A tyrosine with a second tyrosine beside it marks the helical part of the binding site on the target, a HicB family toxin-antitoxin system antitoxin from an Erysipelotrichaceae bacterium. Strands and loops form the rest of the site. All structures and binding outcomes here are computed, and none is measured experimentally.

Target sequence: MNYPMRLYTVETVEGPEWIAEFVDIFGCVGGGNTAKGALEDALINLEYYLGFVKERGEDIPQPSDYNECNGKIALRLPKSMHRRLLKLSEDEGKSLNQLILDSFERKMGGNE

Starting 88-residue minibinder: MSEEDKQLIDLYVRKMYFYIEIFKVLGPNIFDLEGFLEFVKKLYEKVVKQYESLSEEEKKEVERRNPDFLEILKELKEVYEELKELLQ

This is the structural model for those sequences.
């Protein structure tokens, strides 16, 4: 199973660092002084992740399937943020869904 | 501190969460436990070096952006210490 990966550089005070990021797996990121090193680092981290998934008894996640967009996501919030959103929902007379959608539209460049 | 440096620290915070969670679930069952120890050690040292290279103002900015930063870093150090004990 091949997961999509981004390979890019970031600038640090010590020069460029290569980053290999598995976009579908949060925090599964390799870094290194070379692209090859970053890739190798990320692949080893992927193996740790697959062991993690197996131990929890879960299915290995499929790579992203953009054709399966049905308009639903699962969102997990810190408890404090959840409370703040509930209070804002009550104060503004908007559902949580509406509040979240408004925020996402600004982030995705919904400006006119 | 540059925006790229801030984004790099945020990336490292995500990587710290990743290793901490791996250890919480797998513990001694981690494939290649010695390799995992080395990865945790290198990340910890890299994050500490990057953080301590910052001015006091920049450190406060990191902590404001990542309120749990010092707690996560402490937790990663604890994972490192437990990994050393498991291998000895």
């Amino acid at each position: 199973m091949n997961y999509p990966m981004r390979l890019y550089t970031v600038e640090t005070v010590e020069g460029p660092e290569w980053i290999a990021e598995f976009v579908d797996i949060f925090g599964c990121v390799g870094g290194g002084n070379t692209a090859k090193g970053a890739l190798e680092d990320a692949l080893i981290n992927l193996e740790y992740y697959l062991g993690f998934v197996k131990e929890r008894g879960e299915d290995i996640p499929q790579p992203s399937d953009y054709n399966e967009c049905n308009g639903k996501i699962a969102l997990r919030l810190p408890k404090s943020m959840h409370r703040r959103l509930l209070k804002l929902s009550e104060d503004e007379g908007k559902s949580l869904n509406q509040l979240i959608l408004d925020s996402f539209e600004r982030k995705m460049g919904g400006n006119e | 501190m540059s925006e790229e440096d801030k984004q790099l620290i945020d990336l490292y915070v995500r990587k710290m969460y990743f290793y901490i969670e791996i250890f919480k679930v797998l513990g001694p069952n981690i494939f290649d436990l010695e390799g995992f120890l080395e990865f945790v050690k290198k990340l910890y040292e890299k994050v500490v070096k990057q953080y301590e290279s910052l001015s006091e103002e920049e450190k406060k900015e990191v902590e404001r952006r990542n309120p749990d930063f010092l707690e996560i870093l402490k937790e990663l150090k604890e994972v490192y210490e437990e990994l050393k004990e498991l291998l000895q």

Each step makes replacements in the best binder so far, the incumbent, and is compared with it.

## Step 1: F18Q and D32I

The F18Q and D32I changes seem to hurt predicted binding greatly. In the incumbent, first-helix Phe18 rests against target Gly27, Cys28, Asn45 and Tyr49, while loop residue Asp32 only grazes target Tyr48. The variant cannot be placed reliably, perhaps because polar glutamine substitutes poorly for a packed ring.

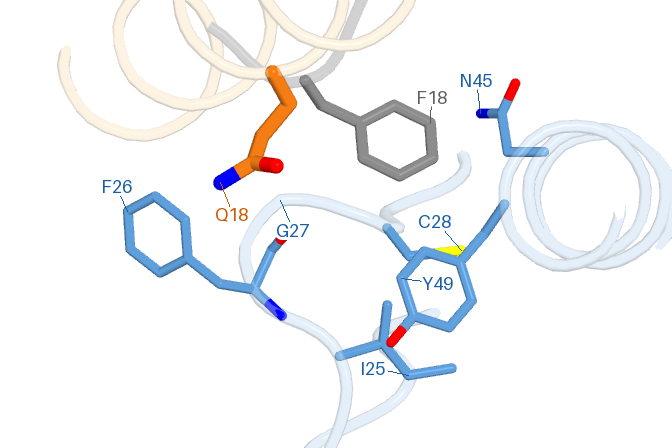
F18Q laid onto the earlier pose near target Cys28, Asn45 and Tyr49, with the old side chain gray, the new orange and target residues blue. Each close-up shows one of several predicted models, with close polar atoms joined by dashes; the text goes by what most predictions agree on, which may be fewer bonds.

## Step 2: V25D and F39Y

Carrying V25D and F39Y, the binder is predicted to bind far worse than the incumbent, and its position becomes uncertain. Binder Val25 meets target Phe52, Glu55 and Arg56, and second-helix Phe39 covers target Ile44 and Tyr48. Either the new charge or the added hydroxyl could disturb this packing.

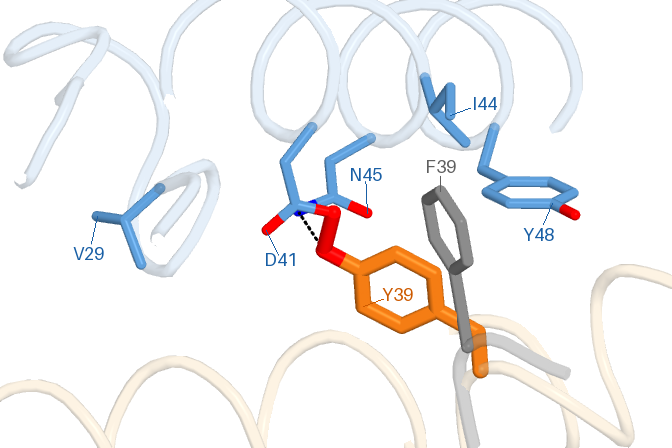
F39Y with target Asp41, Ile44, Asn45 and Tyr48.

## Step 3: F18K and E21F

F18K and E21F push predicted binding sharply downward, leaving no dependable arrangement. Lysine brings a charge to the uncharged patch under binder Phe18. A new ring at position 21, where glutamate merely brushes target Phe52, evidently does not rescue the design.

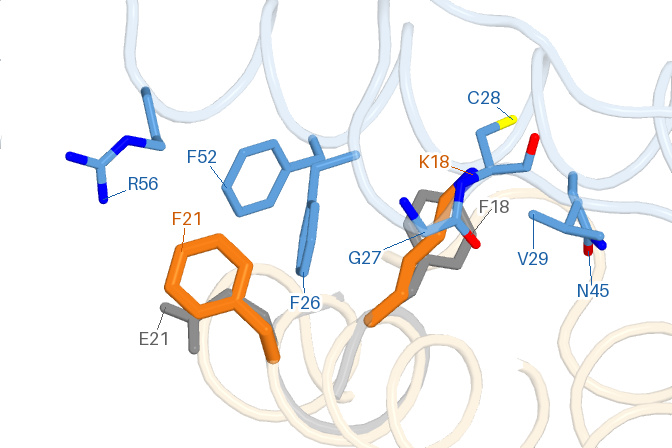
F18K and E21F laid onto the earlier pose near target Cys28, Asn45 and Phe52.

## Step 4: K15Y and F18L

The K15Y and F18L changes appear very harmful in the model, which finds no convincing complex. Binder Lys15 lies against target Val29, hydrogen-bonds to its backbone and forms a salt bridge with target Asp41. Tyrosine cannot supply that charge, and leucine at 18, though hydrophobic, lacks the flat ring.

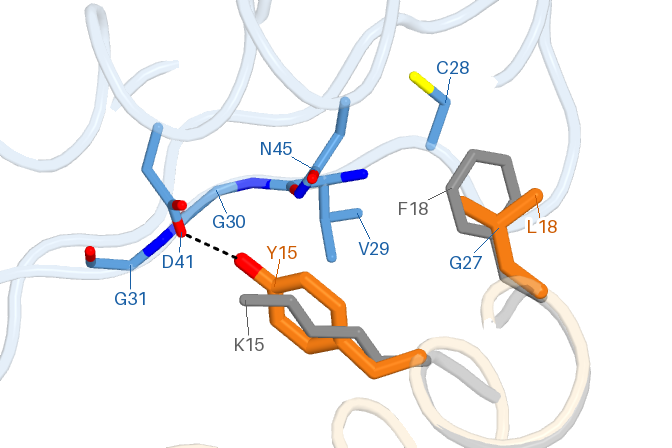
K15Y and F18L with target Cys28, Val29, Asp41 and Asn45.

## Step 5: D5G and Y19Q

With D5G and Y19Q, the binder is expected to bind worse than the incumbent, and its placement is unclear. Binder Tyr19 both packs against and hydrogen-bonds to target Asn45, a combination glutamine may not reproduce. Binder Asp5 hardly reaches target Glu11, but glycine could loosen the first helix.

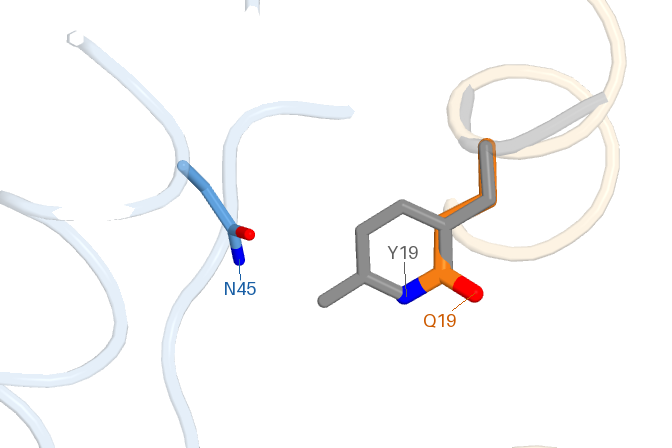
Y19Q laid onto the earlier pose beside target Asn45.

## Step 6: F18T and L26F

F18T and L26F drive computed binding far downward, with no trustworthy docking geometry. Threonine is probably too short to span the Phe18 patch. Phenylalanine also adds bulk where binder Leu26 fits against target Gly51, Phe52 and Glu55.

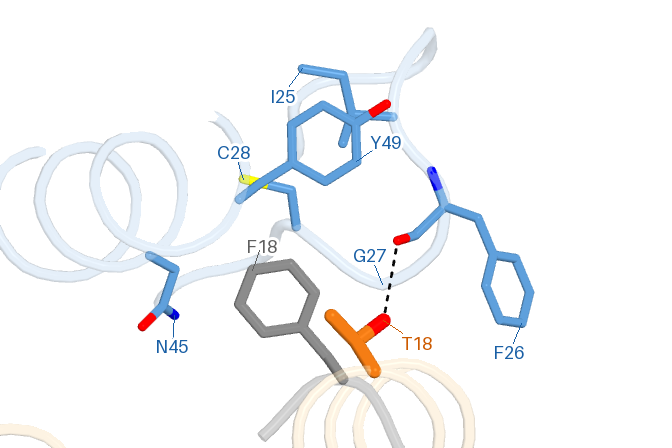
F18T with target Gly27, Cys28, Asn45 and Tyr49.

## Step 7: E4N and F18V

The E4N and F18V changes seem to damage predicted binding severely, and the complex is again poorly defined. Binder Glu4 only skims target Glu11, so suspicion falls on valine, which is much smaller than Phe18 and less favorable in a helix.

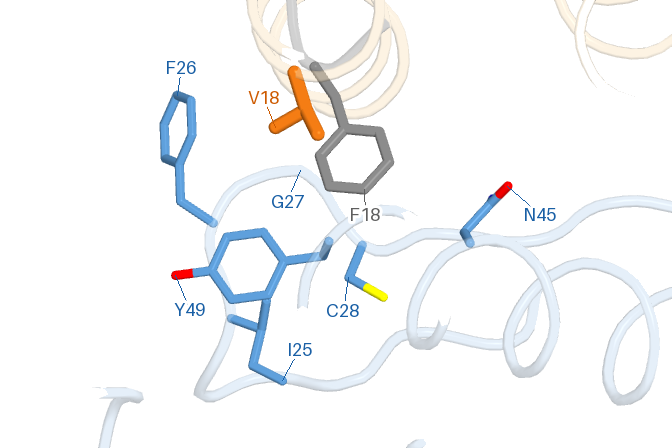
F18V with target Gly27, Cys28, Asn45 and Tyr49.

## Step 8: Y12M and F36V

Carrying Y12M and F36V, the binder is modelled to bind far worse, without a settled orientation. Methionine cannot make the hydrogen bond from binder Tyr12 to target Glu17. Valine shrinks binder Phe36, which leans on target Tyr48 and hydrogen-bonds to it through the main chain.

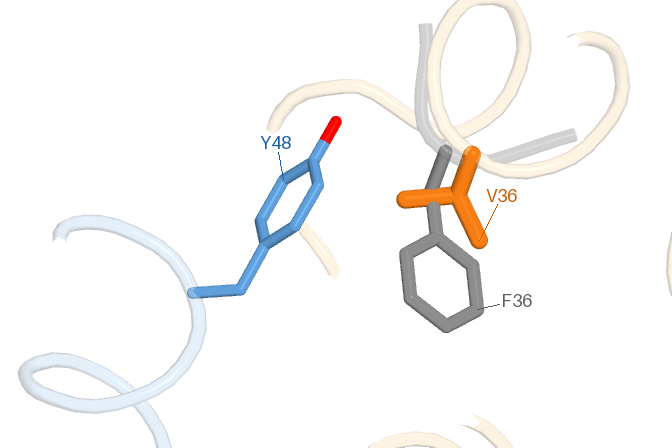
F36V beside target Tyr48.

## Step 9: I22E and F39Y

I22E and F39Y send predicted binding steeply downward, and no reliable placement emerges. Binder Ile22 sits against target Tyr48 and Phe52, where burying a carboxylate is probably costly. F39Y again accompanies a new acidic residue, so its own effect remains unknown.

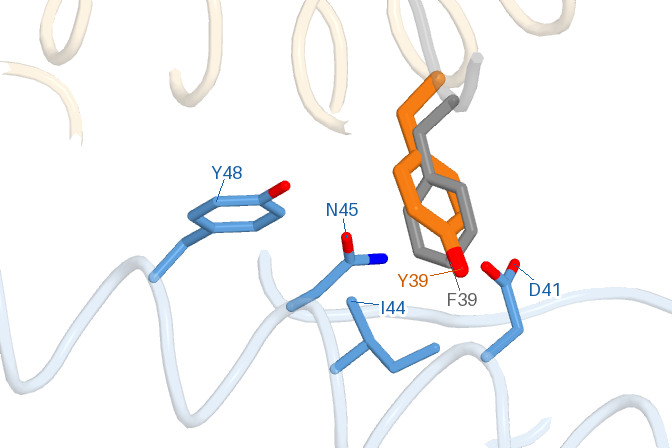
F39Y with target Ile44, Asn45 and Tyr48.

## Step 10: F18H and D32E

The F18H and D32E changes look strongly detrimental to computed binding, leaving the binder's position unresolved. D32E is a conservative replacement at the margin of target Tyr48. Histidine is the likelier cause, since its ring is smaller and more polar than that of Phe18.

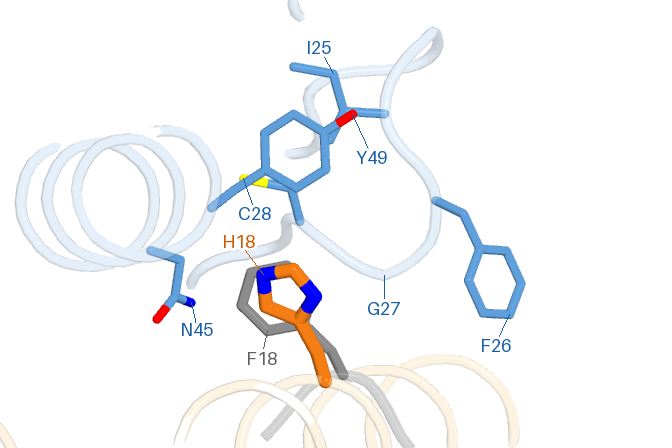
F18H with target Gly27, Cys28, Asn45 and Tyr49.

## Step 11: L54F and E85K

Carrying L54F and E85K, the binder is predicted to bind far better and becomes the incumbent. Neither position, in a loop and the fourth helix respectively, touches the target consistently before or after. Elsewhere, binder Gln50 and Ser53 gain packing against target Val13, and the backbone of binder Asp32 hydrogen-bonds to target Tyr48. Binder Lys15 loses its hydrogen bond and salt bridge. The effect may act through the binder's fold, but the contacts do not establish how.

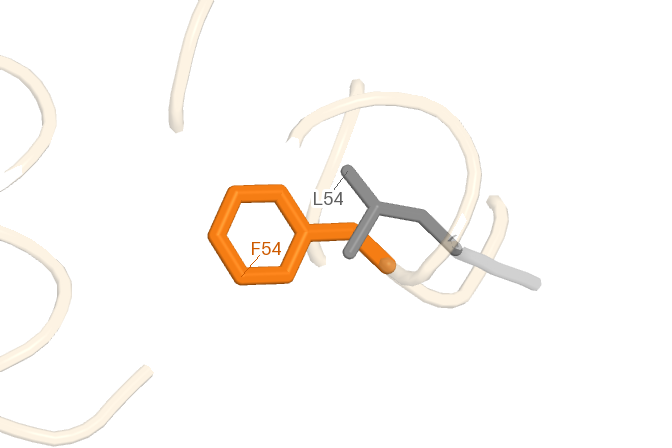
L54F, with no target residue close enough to draw.

## Step 12: Y19W and G35D

Y19W and G35D push modelled binding strongly downward. Tryptophan packs against target Asn45 and Tyr48 but lacks the hydrogen bond to Asn45. Aspartate at 35 makes no lasting contact where glycine grazed target Tyr48, and binder Phe39 loses touch with target Asp41. A larger ring apparently does not offset these losses.

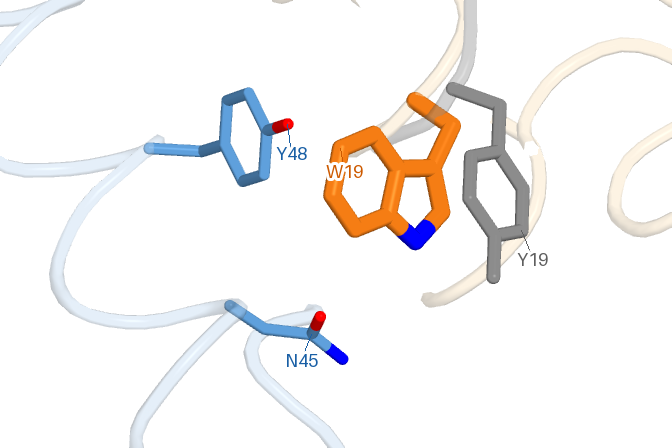
Y19W near target Asn45 and Tyr48, with the old binder laid onto the new pose.

## Step 13: Y19E and E21Q

The Y19E and E21Q changes seem to hurt predicted binding badly. Glutamate keeps the hydrogen bond to target Asn45 but not the packing, suggesting that the bond alone is insufficient. Binder Gln21 reaches target Ile60, yet the whole binder shifts. Its Leu8 changes partners, its Tyr17 leaves target Phe26 and its Phe31 leaves target Glu47.

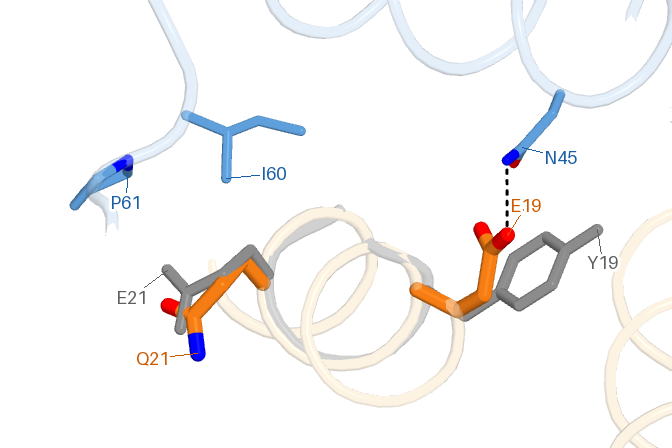
Y19E and E21Q near target Asn45, Ile60 and Pro61, with the old binder laid onto the new pose.

## Step 14: F36L and K46N

With F36L and K46N, the binder is expected to bind worse than the incumbent. Leucine preserves both the packing and the backbone hydrogen bond with target Tyr48. Asparagine loses the salt bridge from binder Lys46 to target Glu17, the more visible explanation, although the smaller side chain at 36 may contribute.

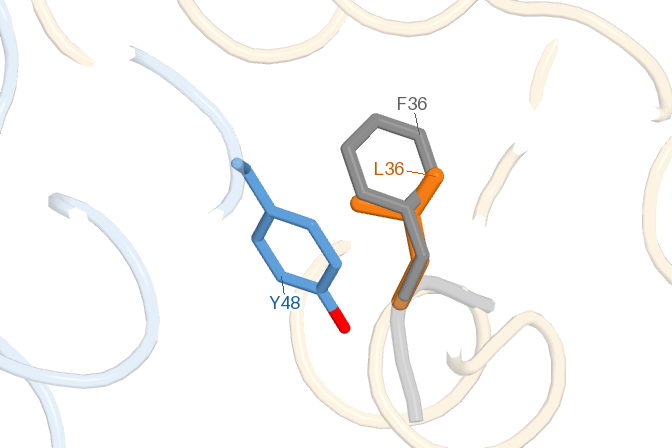
F36L beside target Tyr48.

## Step 15: D5A and G35K

D5A and G35K move predicted binding upward, and both are carried forward. Binder Lys35 packs against target Ile44, which glycine does not reach, and binder Phe39 adds contact with target Asn45. Position 5 has no stable contact either way. Both new residues favor helices more than the old ones, which may also help.

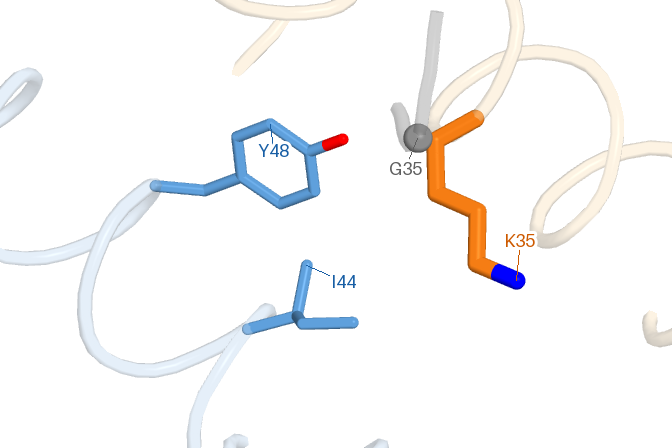
G35K with target Ile44 and Tyr48.

## Step 16: E21N and V25P

The E21N and V25P changes seem to help predicted binding, and both join the incumbent. Where glutamate only brushed target Phe52, binder Asn21 packs against target Ile60 and hydrogen-bonds to the backbone of target Pro61. Proline retains the contacts of binder Val25 with target Phe52 and Arg56, but not Glu55. Binder Leu26 leaves target Gly51, and binder Lys35 leaves target Ile44. The new hydrogen bond plausibly outweighs these losses.

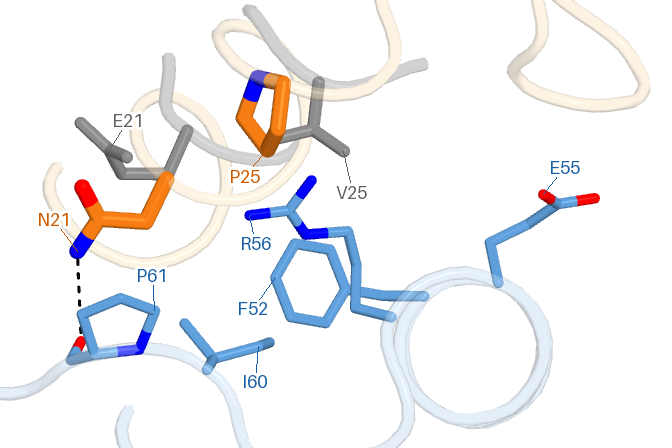
V25P and E21N with target Phe52, Arg56, Ile60 and Pro61.

## Step 17: Y17M and F18M

Carrying Y17M and F18M, the binder is computed to bind far worse than the incumbent. Binder Met17 keeps target Phe26 but loses Pro63, while binder Met18 keeps the original Phe18 patch but loses target Ile60. Contacts elsewhere rearrange, with gains near the binder's N-terminus and losses at its Leu11, Pro25 and Phe39. Flexible chains may fill this surface less well than rings.

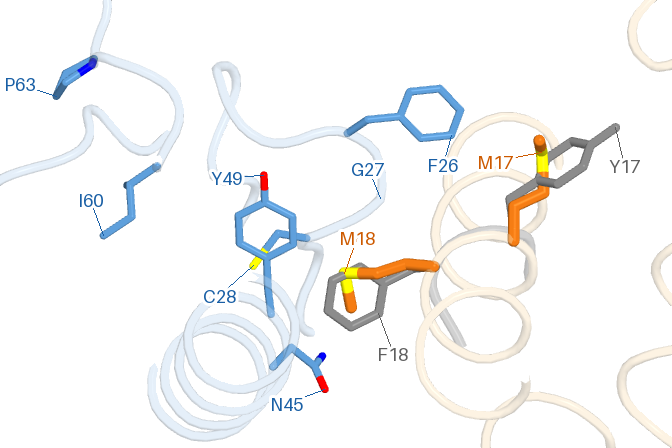
F18M and Y17M with target Phe26, Tyr49, Ile60 and Pro63.

## Step 18: K15R and L26A

K15R and L26A leave predicted binding essentially unmoved, so the incumbent stays. Arginine rests on target Val29 as lysine does. Alanine gives up the packing of binder Leu26 against target Phe52 and Glu55, while binder Lys35 regains target Ile44. The contact at 26 may be dispensable, or its loss compensated.

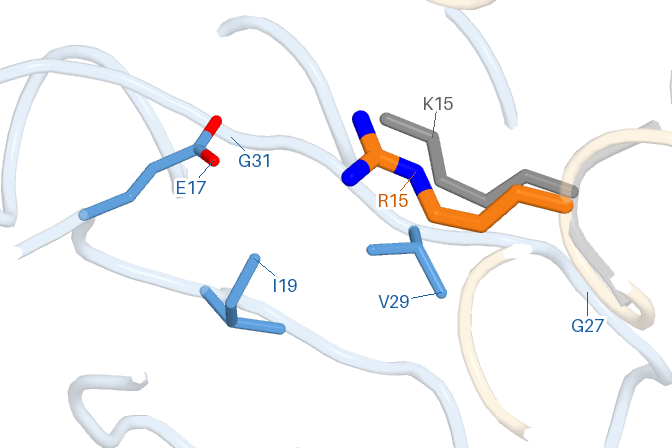
K15R with target Glu17, Ile19 and Val29.

## What the target wants

The best design carries D5A, E21N, V25P, G35K, L54F and E85K. It is predicted to bind far better than the start, with a confidently modelled interface.

Final sequence: MSEEAKQLIDLYVRKMYFYINIFKPLGPNIFDLEKFLEFVKKLYEKVVKQYESFSEEEKKEVERRNPDFLEILKELKEVYEELKKLLQ

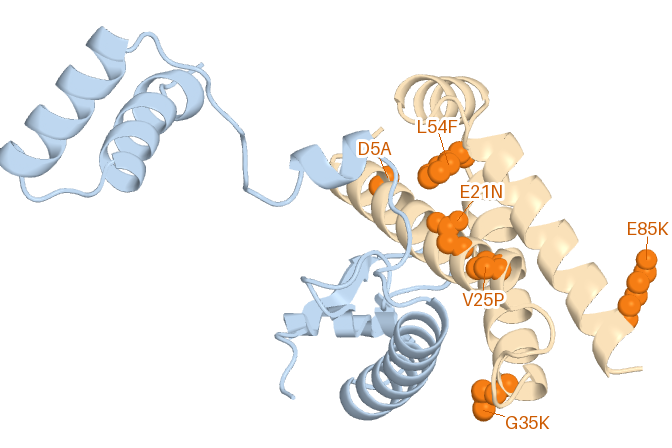
The final complex, with the target pale blue, the binder pale orange and side chains differing from the start as orange spheres.

The predictions favor phenylalanine at binder position 18, against target Gly27, Cys28, Asn45, Tyr49 and Ile60. Every design replacing it fares far worse, although each has a second replacement. They also favor tyrosine at 19, offering target Asn45 both packing and a hydrogen bond, and tyrosine at 17 over target Phe26 and Pro63. Target Tyr48 is best surrounded by hydrophobic side chains, here binder Ile22, Ile30, Phe31, Phe36 and Phe39.

At the edges, the favored design places asparagine at 21 against the backbone of target Pro61, a compact uncharged residue at 25 against target Phe52, and lysines at 46 and 49 opposite target Glu17 and Glu14. Positions 15 and 26 appear more tolerant, and positions outside the interface can matter greatly. The predictions argue against shrinking the central aromatic residues, placing acidic side chains at 19, 22, 25 or 35, and removing the charge at 46, though none of these changes is tested alone.